Substitutions in a minibinder against a nitroreductase domain-containing protein

The target is a nitroreductase domain-containing protein from Lactobacillaceae.

Target sequence: MEFAKVLQHRRAIRHFNADPISVNTLHSIVAAAQQAPSWGDSQPWRVTIATGDTLVRIKAAHQKRAQAGVTGNAELAPTNPVWPAASRHNTQEWSTGIHHFLGAQADHLDASQATLFNAPVLVYLTIPQGSPVWSVYDLGAFGQTLMLAAADYGVDSMPAYELVKYPDIVRQFTELPADQLLVMGIALGHRQADRLNDYPAGRTDTHQILTIKD

Starting binder sequence: DDDDDDSEENKKFFEALIDFAYTAHEIGNRKALKALIKIAEKYAKKGNKNAKKTLKEVLFLYYEFTLI

Backbone model:
């Protein structure tokens, strides 16, 4: 796929079909993601992928807890509702936009979260405990490279807090080492035709975010 | 009684809804947030400016963890 097409193709997919992704494809996607830069070439990222029986067990435990309304306790704190003004505006526009776009199907978004998007593959991204803040930046570069590589292989993705919302469930079934901090998750799969997948996320006009000093 | 959506009573009512929404968000009560969305939508459809502002705020809180 041409790189400009990869950039356009990669978007948050909130409902996947059950089609599997081969181990060779998963390996190739992760190998491509390793080309991401890091501070001092520190390469702080570790990747754990759940498929098969591990995936089934995680999904069952997650759905039970999510449907009971249990508050998440992610190891990296998700957000503070007091955001800087420009970011707050953008997220309000997104939340209002997707709610109105989905209309009567807005409740399907919660169901999608509870089932972990019906995804056939869950990717967990970790860094060593006690890593500097810049390792979180490095993990962001790795994660974005992973999703772009996935798109080049015709694989859709969803970067989701929901995957790490209950870290005890993740740790129970993946046996993540205690010296690793669970930071983020990316669901991988192939999109199911669904209105949940059709909301186009907006972008601020480039002139508003770019200053060139010559 | 004042039907003006700019009245002080109208403004205070929706400010209280926002305060409740932040409390519901803090304790993870998604059912309360859904109920507040329905209330704000009802008045926003009638053109109430304070309700429209409230709806945006409650939707932000409700969808915060689906942003990524």
């Amino acid at each position: 796929m041409e790189f400009a097409k990869v950039l356009q193709h990669r978007r948050a997919i909130r409902h996947f079909n059950a089609d599997p992704i081969s181990v060779n494809t998963l390996h190739s996607i992760v190998a491509a993601a390793q080309q991401a830069p890091s501070w001092g070439d520190s390469q702080p990222w570790r990747v754990t992928i759940a498929t098969g029986d591990t995936l089934v067990r995680i999904k069952a435990a997650h759905q039970k807890r999510a449907q009971a309304g249990v508050t998440g306790n992610a190891e990296l704190a998700p957000t503070n509702p007091v955001w800087p003004a420009a970011s707050r505006h953008n997220t309000q526009e997104w939340s209002t936009g997707i709610h109105h776009f989905l209309g009567a199907q807005a409740d399907h978004l919660d169901a999608s979260q509870a089932t972990l998007f019906n995804a056939p593959v869950l990717v967990y991204l970790t860094i060593p405990q006690g890593s500097p803040v810049w390792s979180v930046y490095d993990l962001g570069a790795f994660g974005q490279t992973l999703m772009l590589a996935a798109a080049d292989y015709g694989v859709d993705s969803m970067p989701a807090y929901e995957l790490v919302k209950y870290p005890d469930i993740v740790r129970q079934f993946t046996e993540l080492p205690a010296d690793q901090l669970l930071v983020m998750g990316i669901a991988l799969g192939h999109r199911q035709a669904d209105r949940l997948n059709d909301y186009p996320a907006g972008r601020t006009d480039t002139h508003q975010i770019l200053t060139i000093k010559d | 009684d004042d039907d003006d959506d700019d009245s002080e009573e109208n403004k205070k009512f929706f400010e209280a809804l926002i305060d409740f929404a932040y409390t519901a968000h803090e304790i993870g009560n998604r059912k309360a947030l859904k109920a507040l969305i329905k209330i704000a939508e009802k008045y926003a459809k009638k053109g109430n400016k304070n309700a429209k502002k409230t709806l945006k705020e409650v939707l932000f809180l409700y969808y915060e963890f689906t942003l990524i």

All structures and binding changes described here are computed predictions, not experimental observations.

What happens with E57→Q and Y63→V in the binder's third helix? In the starting design, the first parent, E57 forms a salt bridge with target R88 and a hydrogen bond with Q92. Binder Y63 lies against target W94, S95, H99 and L109, hydrogen-bonding to H99.

Prediction: The candidate comes out behind and is dropped. It has no reliable modelled position on the target. Losing a charge pair and a large ring probably costs too much, though their effects cannot be separated.

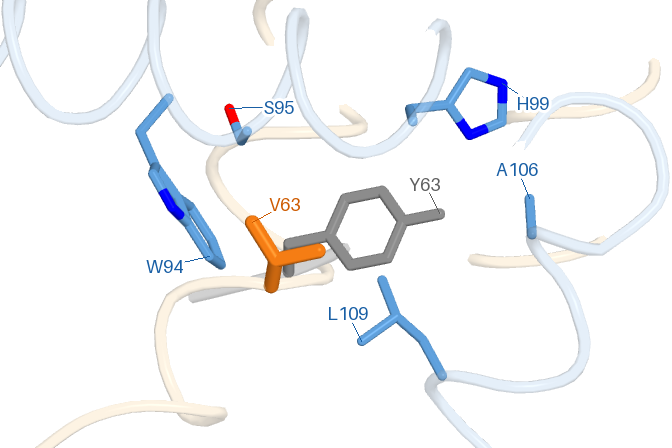
Y63→V near target W94, S95, H99 and L109, with the old side chain gray, the new one orange and target residues blue. In every panel, a dashed line is a polar contact in that particular model; the description keeps to bonds found in a majority of the models.

How does R30→H with F65→M fare? Binder R30, in the second helix, pairs with target D110, while F65, in the binder's tail loop, rests on target P78 and Y161.

Prediction: Computed binding is about the same, and the parent stays. H30 has no lasting contact and M65 only grazes target Y161. New contacts from binder K34 to target D110 and binder K56 to target Q92 may compensate.

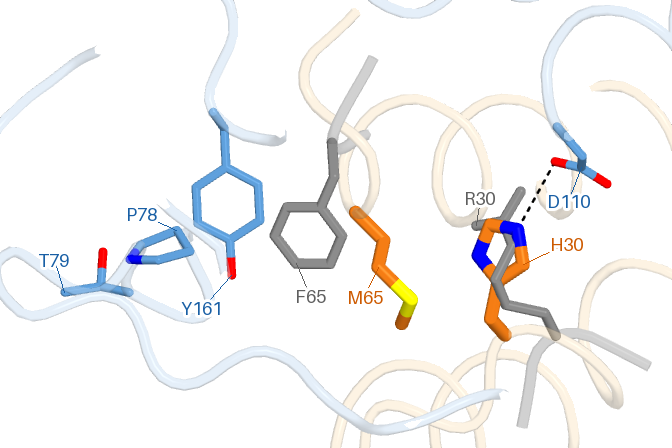
F65→M and R30→H with target P78, T79, D110 and Y161.

What about K56→N, L59→Y and F65→Y? On the third helix, K56 forms a salt bridge with target E93, and L59 touches target T96 and H99. Binder F65 meets target P78 and Y161.

Prediction: This is a poorer predicted binder, so the parent is kept. N56 hydrogen-bonds to target Q92 and T96, Y59 adds target S95 and H100, and Y65 retains the old ring's partners. The added contacts may not repay the lost salt bridge and the cost of burying polar groups.

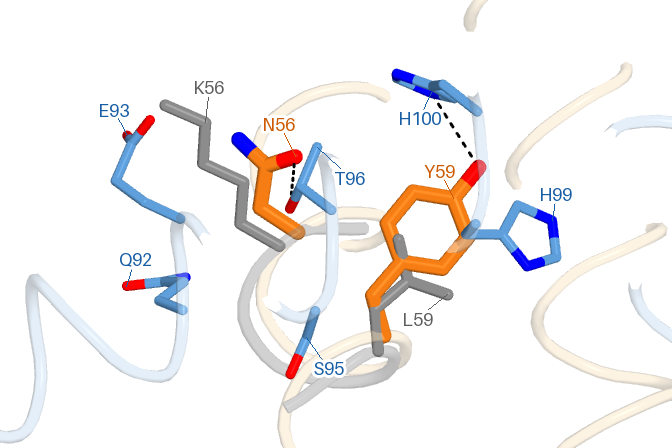
L59→Y and K56→N with target Q92, E93, T96, H99 and H100.

What follows from L55→F and L59→R in the third helix? L55 only brushes target H100, whereas L59 sits against target T96 and H99.

Prediction: The result is a large predicted loss, with no dependable bound arrangement, and neither substitution is kept. Charged arginine may suit the leucine's site poorly, or phenylalanine may crowd the edge of the interface.

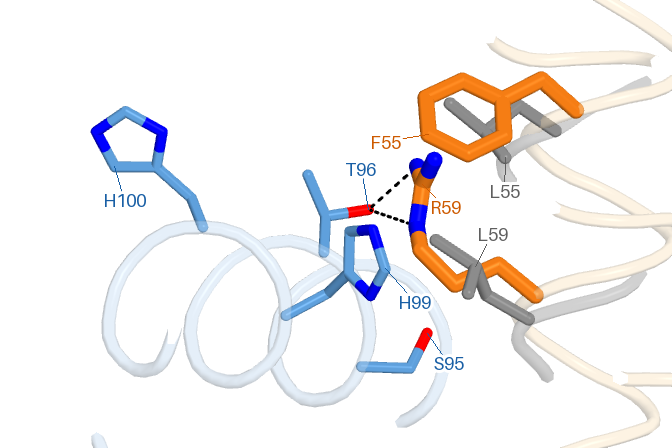
L59→R and L55→F with target S95, T96, H99 and H100.

How do E41→K, Y63→W and F65→I affect the binder? E41, in the second helix, and Y63 both hydrogen-bond to target H99. The tyrosine also contacts target W94, S95 and L109, and F65 touches target P78 and Y161.

Prediction: They are predicted to impair binding severely and are discarded. The complex is too uncertain to assign contacts. Reversing a charge and enlarging the ring could disrupt both bonds to target H99.

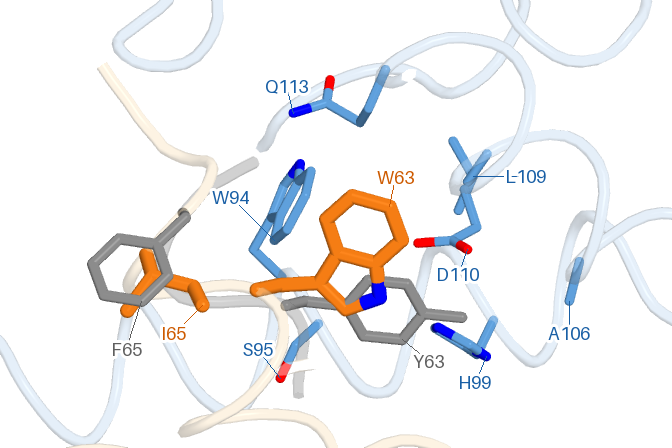
Y63→W and F65→I with target W94, S95, H99, L109 and Q113.

What if L59→A accompanies F60→W? L59 covers target T96 and H99, and its helix neighbor F60 nestles among target P81, W83, R88, T91 and Q92.

Prediction: The candidate falls far behind in the prediction, leaving the parent in place. No trustworthy binding position emerges. Alanine likely gives up useful packing, while tryptophan may be too bulky for its surroundings.

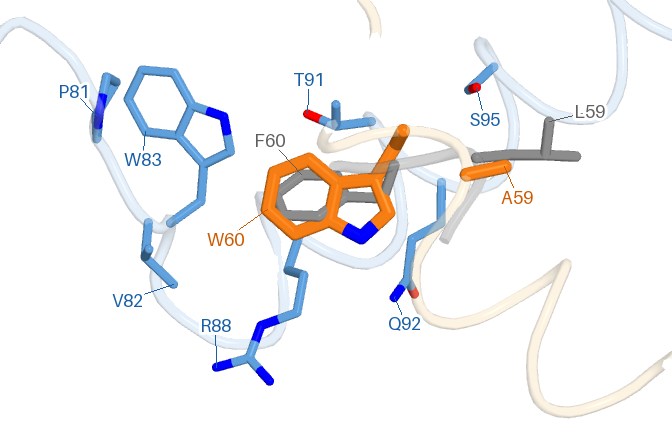
F60→W and L59→A with target P81, W83, R88, T91 and Q92.

What if F60→A accompanies L67→W? F60 contacts target P81, W83, R88, T91 and Q92, while L67, in the binder's tail, touches target W83, T91 and W94.

Prediction: The predicted effect is positive, and this becomes the parent. A60 touches target Q92 and makes a backbone hydrogen bond to S95, while W67 lies against target P159 and A160. Binder L59 gains target S95, binder Y63 gains target I98, and binder I68 trades target P159 for W94, although binder E57 loses its bond to target Q92. Removing the ring may let the helix and tail resettle, but neither substitution is tested alone.

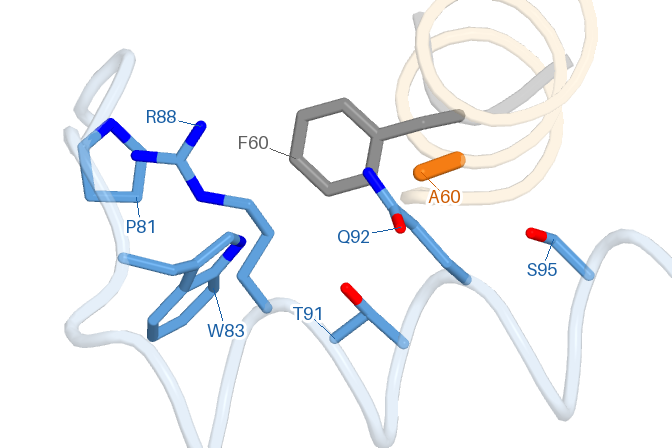
F60→A with target P81, W83, R88, T91, Q92 and S95.

Where do E57→D and F65→N lead? In this parent, E57 only skims target R88 and Q92, and F65 skims target Q113, Y161 and E162.

Prediction: Expected binding is essentially unchanged, so the parent stays. D57 hydrogen-bonds to target Q92, and binder N65 remains loosely engaged. Binder E64 gains target W83 as A60 loses target Q92. Both replaced side chains probably contribute little here.

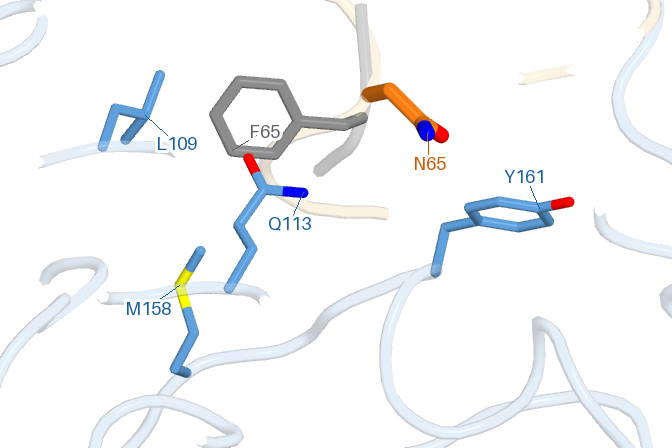
F65→N with target L109, Q113, M158 and Y161.

What comes of Y22→E, F65→G and W67→F? Y22, in the first helix, has no persistent contact in this parent. F65 grazes target Q113, Y161 and E162, and W67 rests on target P159 and A160.

Prediction: The candidate is about level in the prediction and is not adopted. E22 stays unengaged. G65 and F67 form backbone-to-backbone hydrogen bonds with target Y161 and P159, respectively, and the smaller ring still touches P159. These bonds may offset the lost side-chain surface.

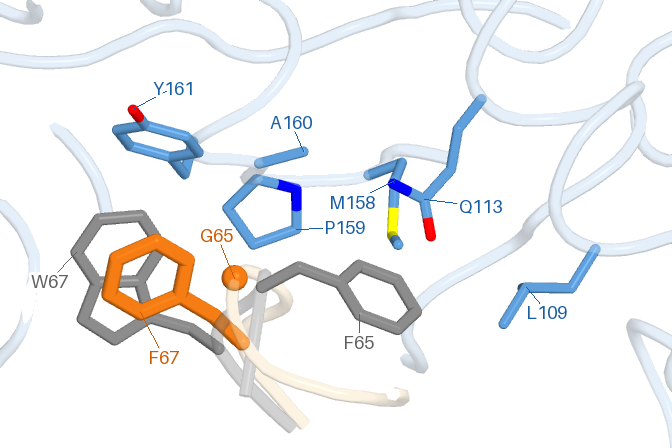
W67→F and F65→G with target M158, P159, A160 and Y161.

How does the binder respond to N29→D, T66→M and I68→E? N29, in a connecting loop, has no stable target partner. In the tail, T66 touches target M158, while I68 touches target W94 and A201 and makes a backbone hydrogen bond to R203.

Prediction: A predicted gain makes this the new parent. E68 keeps the isoleucine's contacts and adds a salt bridge to target R14 and a hydrogen bond to W94. M66 settles against target W94 and Q113, W67 gains a backbone hydrogen bond to target R14, and binder D29 remains free. Glutamate plausibly fits because its carbon stem packs while its tip pairs with arginine, though the credit belongs to the set.

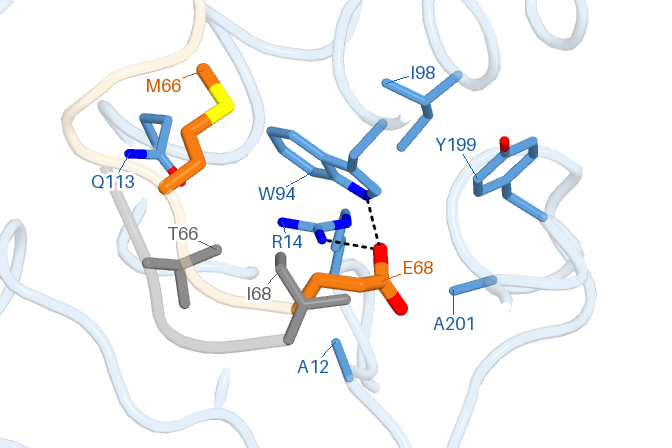
I68→E and T66→M with target R14, W94, Q113 and A201.

What do E41→P and F65→Q do? E41 hydrogen-bonds to target H99, and F65 now leans on target Y161.

Prediction: The predicted effect is negative, and the parent is retained. Q65 keeps target Y161 and bonds to the backbone of T79, but P41 loses the link to target H99. That loss, with proline's tendency to disturb helices, is the likelier cause.

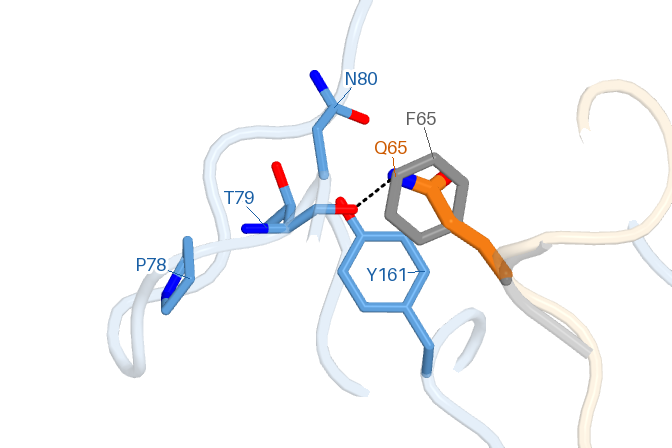
F65→Q with target P78, T79, N80 and Y161.

What about Y63→E with M66→F? Y63 sits among target W94, S95, I98, H99 and L109, bonding to H99, while M66 contacts target W94 and Q113.

Prediction: This is a much poorer predicted binder and is set aside. Its placement on the target is uncertain. Glutamate would put a charge into a largely hydrophobic site, and rigid phenylalanine may not fit where methionine bends.

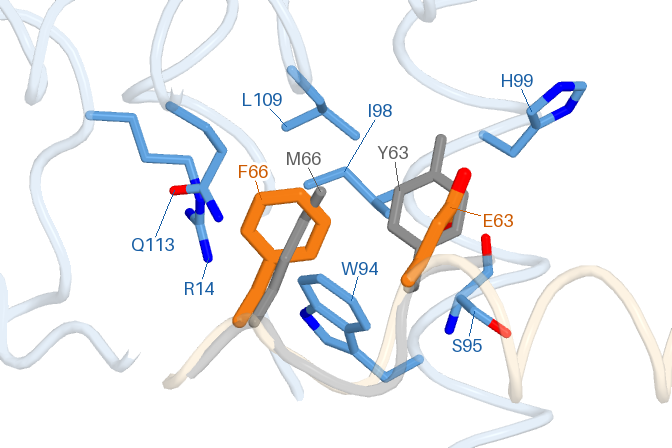
Y63→E and M66→F with target W94, I98, H99, L109 and Q113.

How do T23→K, F65→E and W67→F fare? T23, in the first helix, lacks a regular contact, and F65 touches target Y161. W67 meets target P159, Y161 and M184, with a backbone hydrogen bond to R14.

Prediction: Together they are predicted to improve binding, and all carry forward. E65 keeps target Y161 and forms a salt bridge with K165, despite the nearby negative E162. F67 retains target R14, P159 and M184. Binder K23 stays unengaged, while H25 gains target P81. The salt bridge may help, and the smaller ring seems sufficient.

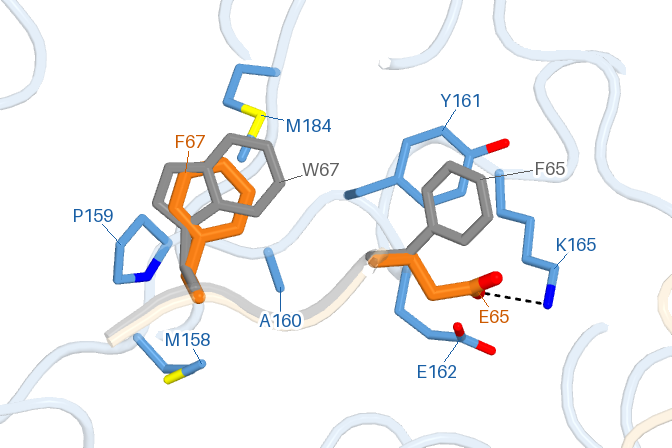
W67→F and F65→E with target P159, Y161, E162, K165 and M184.

What results from the loop substitutions G28→L, E64→H and E65→F? G28 lightly touches target T71, and E64 brushes target T79, P81 and W83. E65 rests on target Y161 and pairs with K165, close to E162.

Prediction: Modelled binding hardly moves, and the parent stays. L28 contacts target T71, and F65 contacts target P78 and Y161. H64 lies against target T79, N80, P81 and W83, bonding to the T79 backbone. The extra packing may be cancelled by losing the salt bridge and the backbone hydrogen bond from binder I27 to target T71.

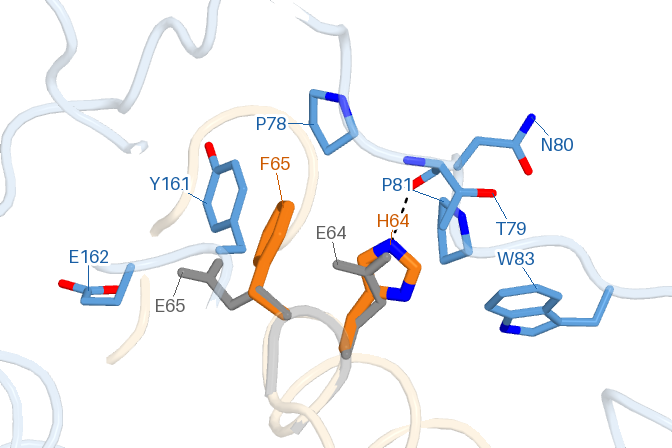
E64→H and E65→F with target P78, T79, P81, W83 and Y161.

What happens with E15→Q and E64→D? E15, in the first helix, has no sustained target contact, and E64 only grazes target T79, P81 and W83.

Prediction: The candidate comes out ahead and becomes the parent. Q15 remains unengaged, and D64 just brushes target P81. Binder K56 gains packing against target Q92 as binder A60 loses it, and E65 loses both its bridge to target K165 and its closeness to E162. These contacts do not clearly explain the predicted gain.

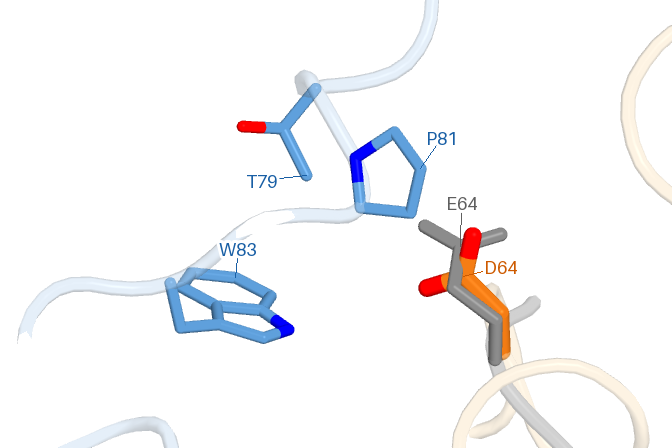
E64→D with target T79, P81 and W83.

That last candidate is the best overall, a far better predicted binder than the start, with a confidently modelled interface. It carries E15→Q, T23→K, N29→D, F60→A, E64→D, F65→E, T66→M, L67→F and I68→E.

Final binder sequence: DDDDDDSEENKKFFQALIDFAYKAHEIGDRKALKALIKIAEKYAKKGNKNAKKTLKEVLALYYDEMFE

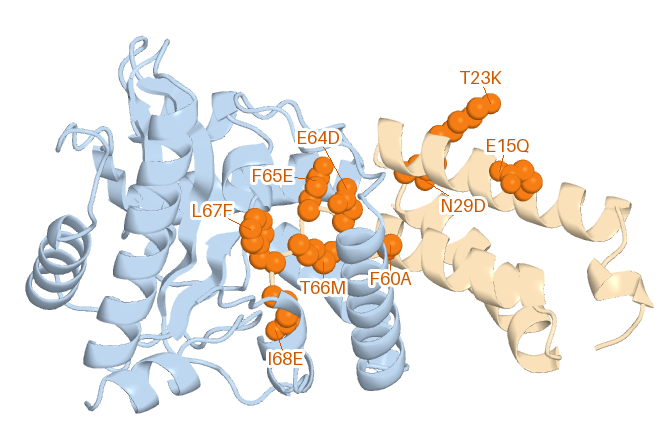
The whole final complex, with the target pale blue, the binder pale orange and side chains that differ from the start as orange spheres.

What does this target want from a binder? The predictions favor an interface carried by the third helix and tail. On the helix, they favor leucine at 59 against target T96 and H99, a small residue at 60, and tyrosine at 63 among target W94, I98, H99 and L109. In the tail, they favor flexible, hydrophobic methionine at 66, an aromatic ring at 67 against target P159, and glutamate at 68 paired with target R14. Binder E41 adds a hydrogen bond to target H99, while binder positions 64 and 65 accept varied side chains.

Predicted losses accompany every replacement of binder L59, Y63 or E41, as well as tryptophan at 60 and phenylalanine at 66, so these are the changes to avoid. Because substitutions always come in groups, each preference remains an inference.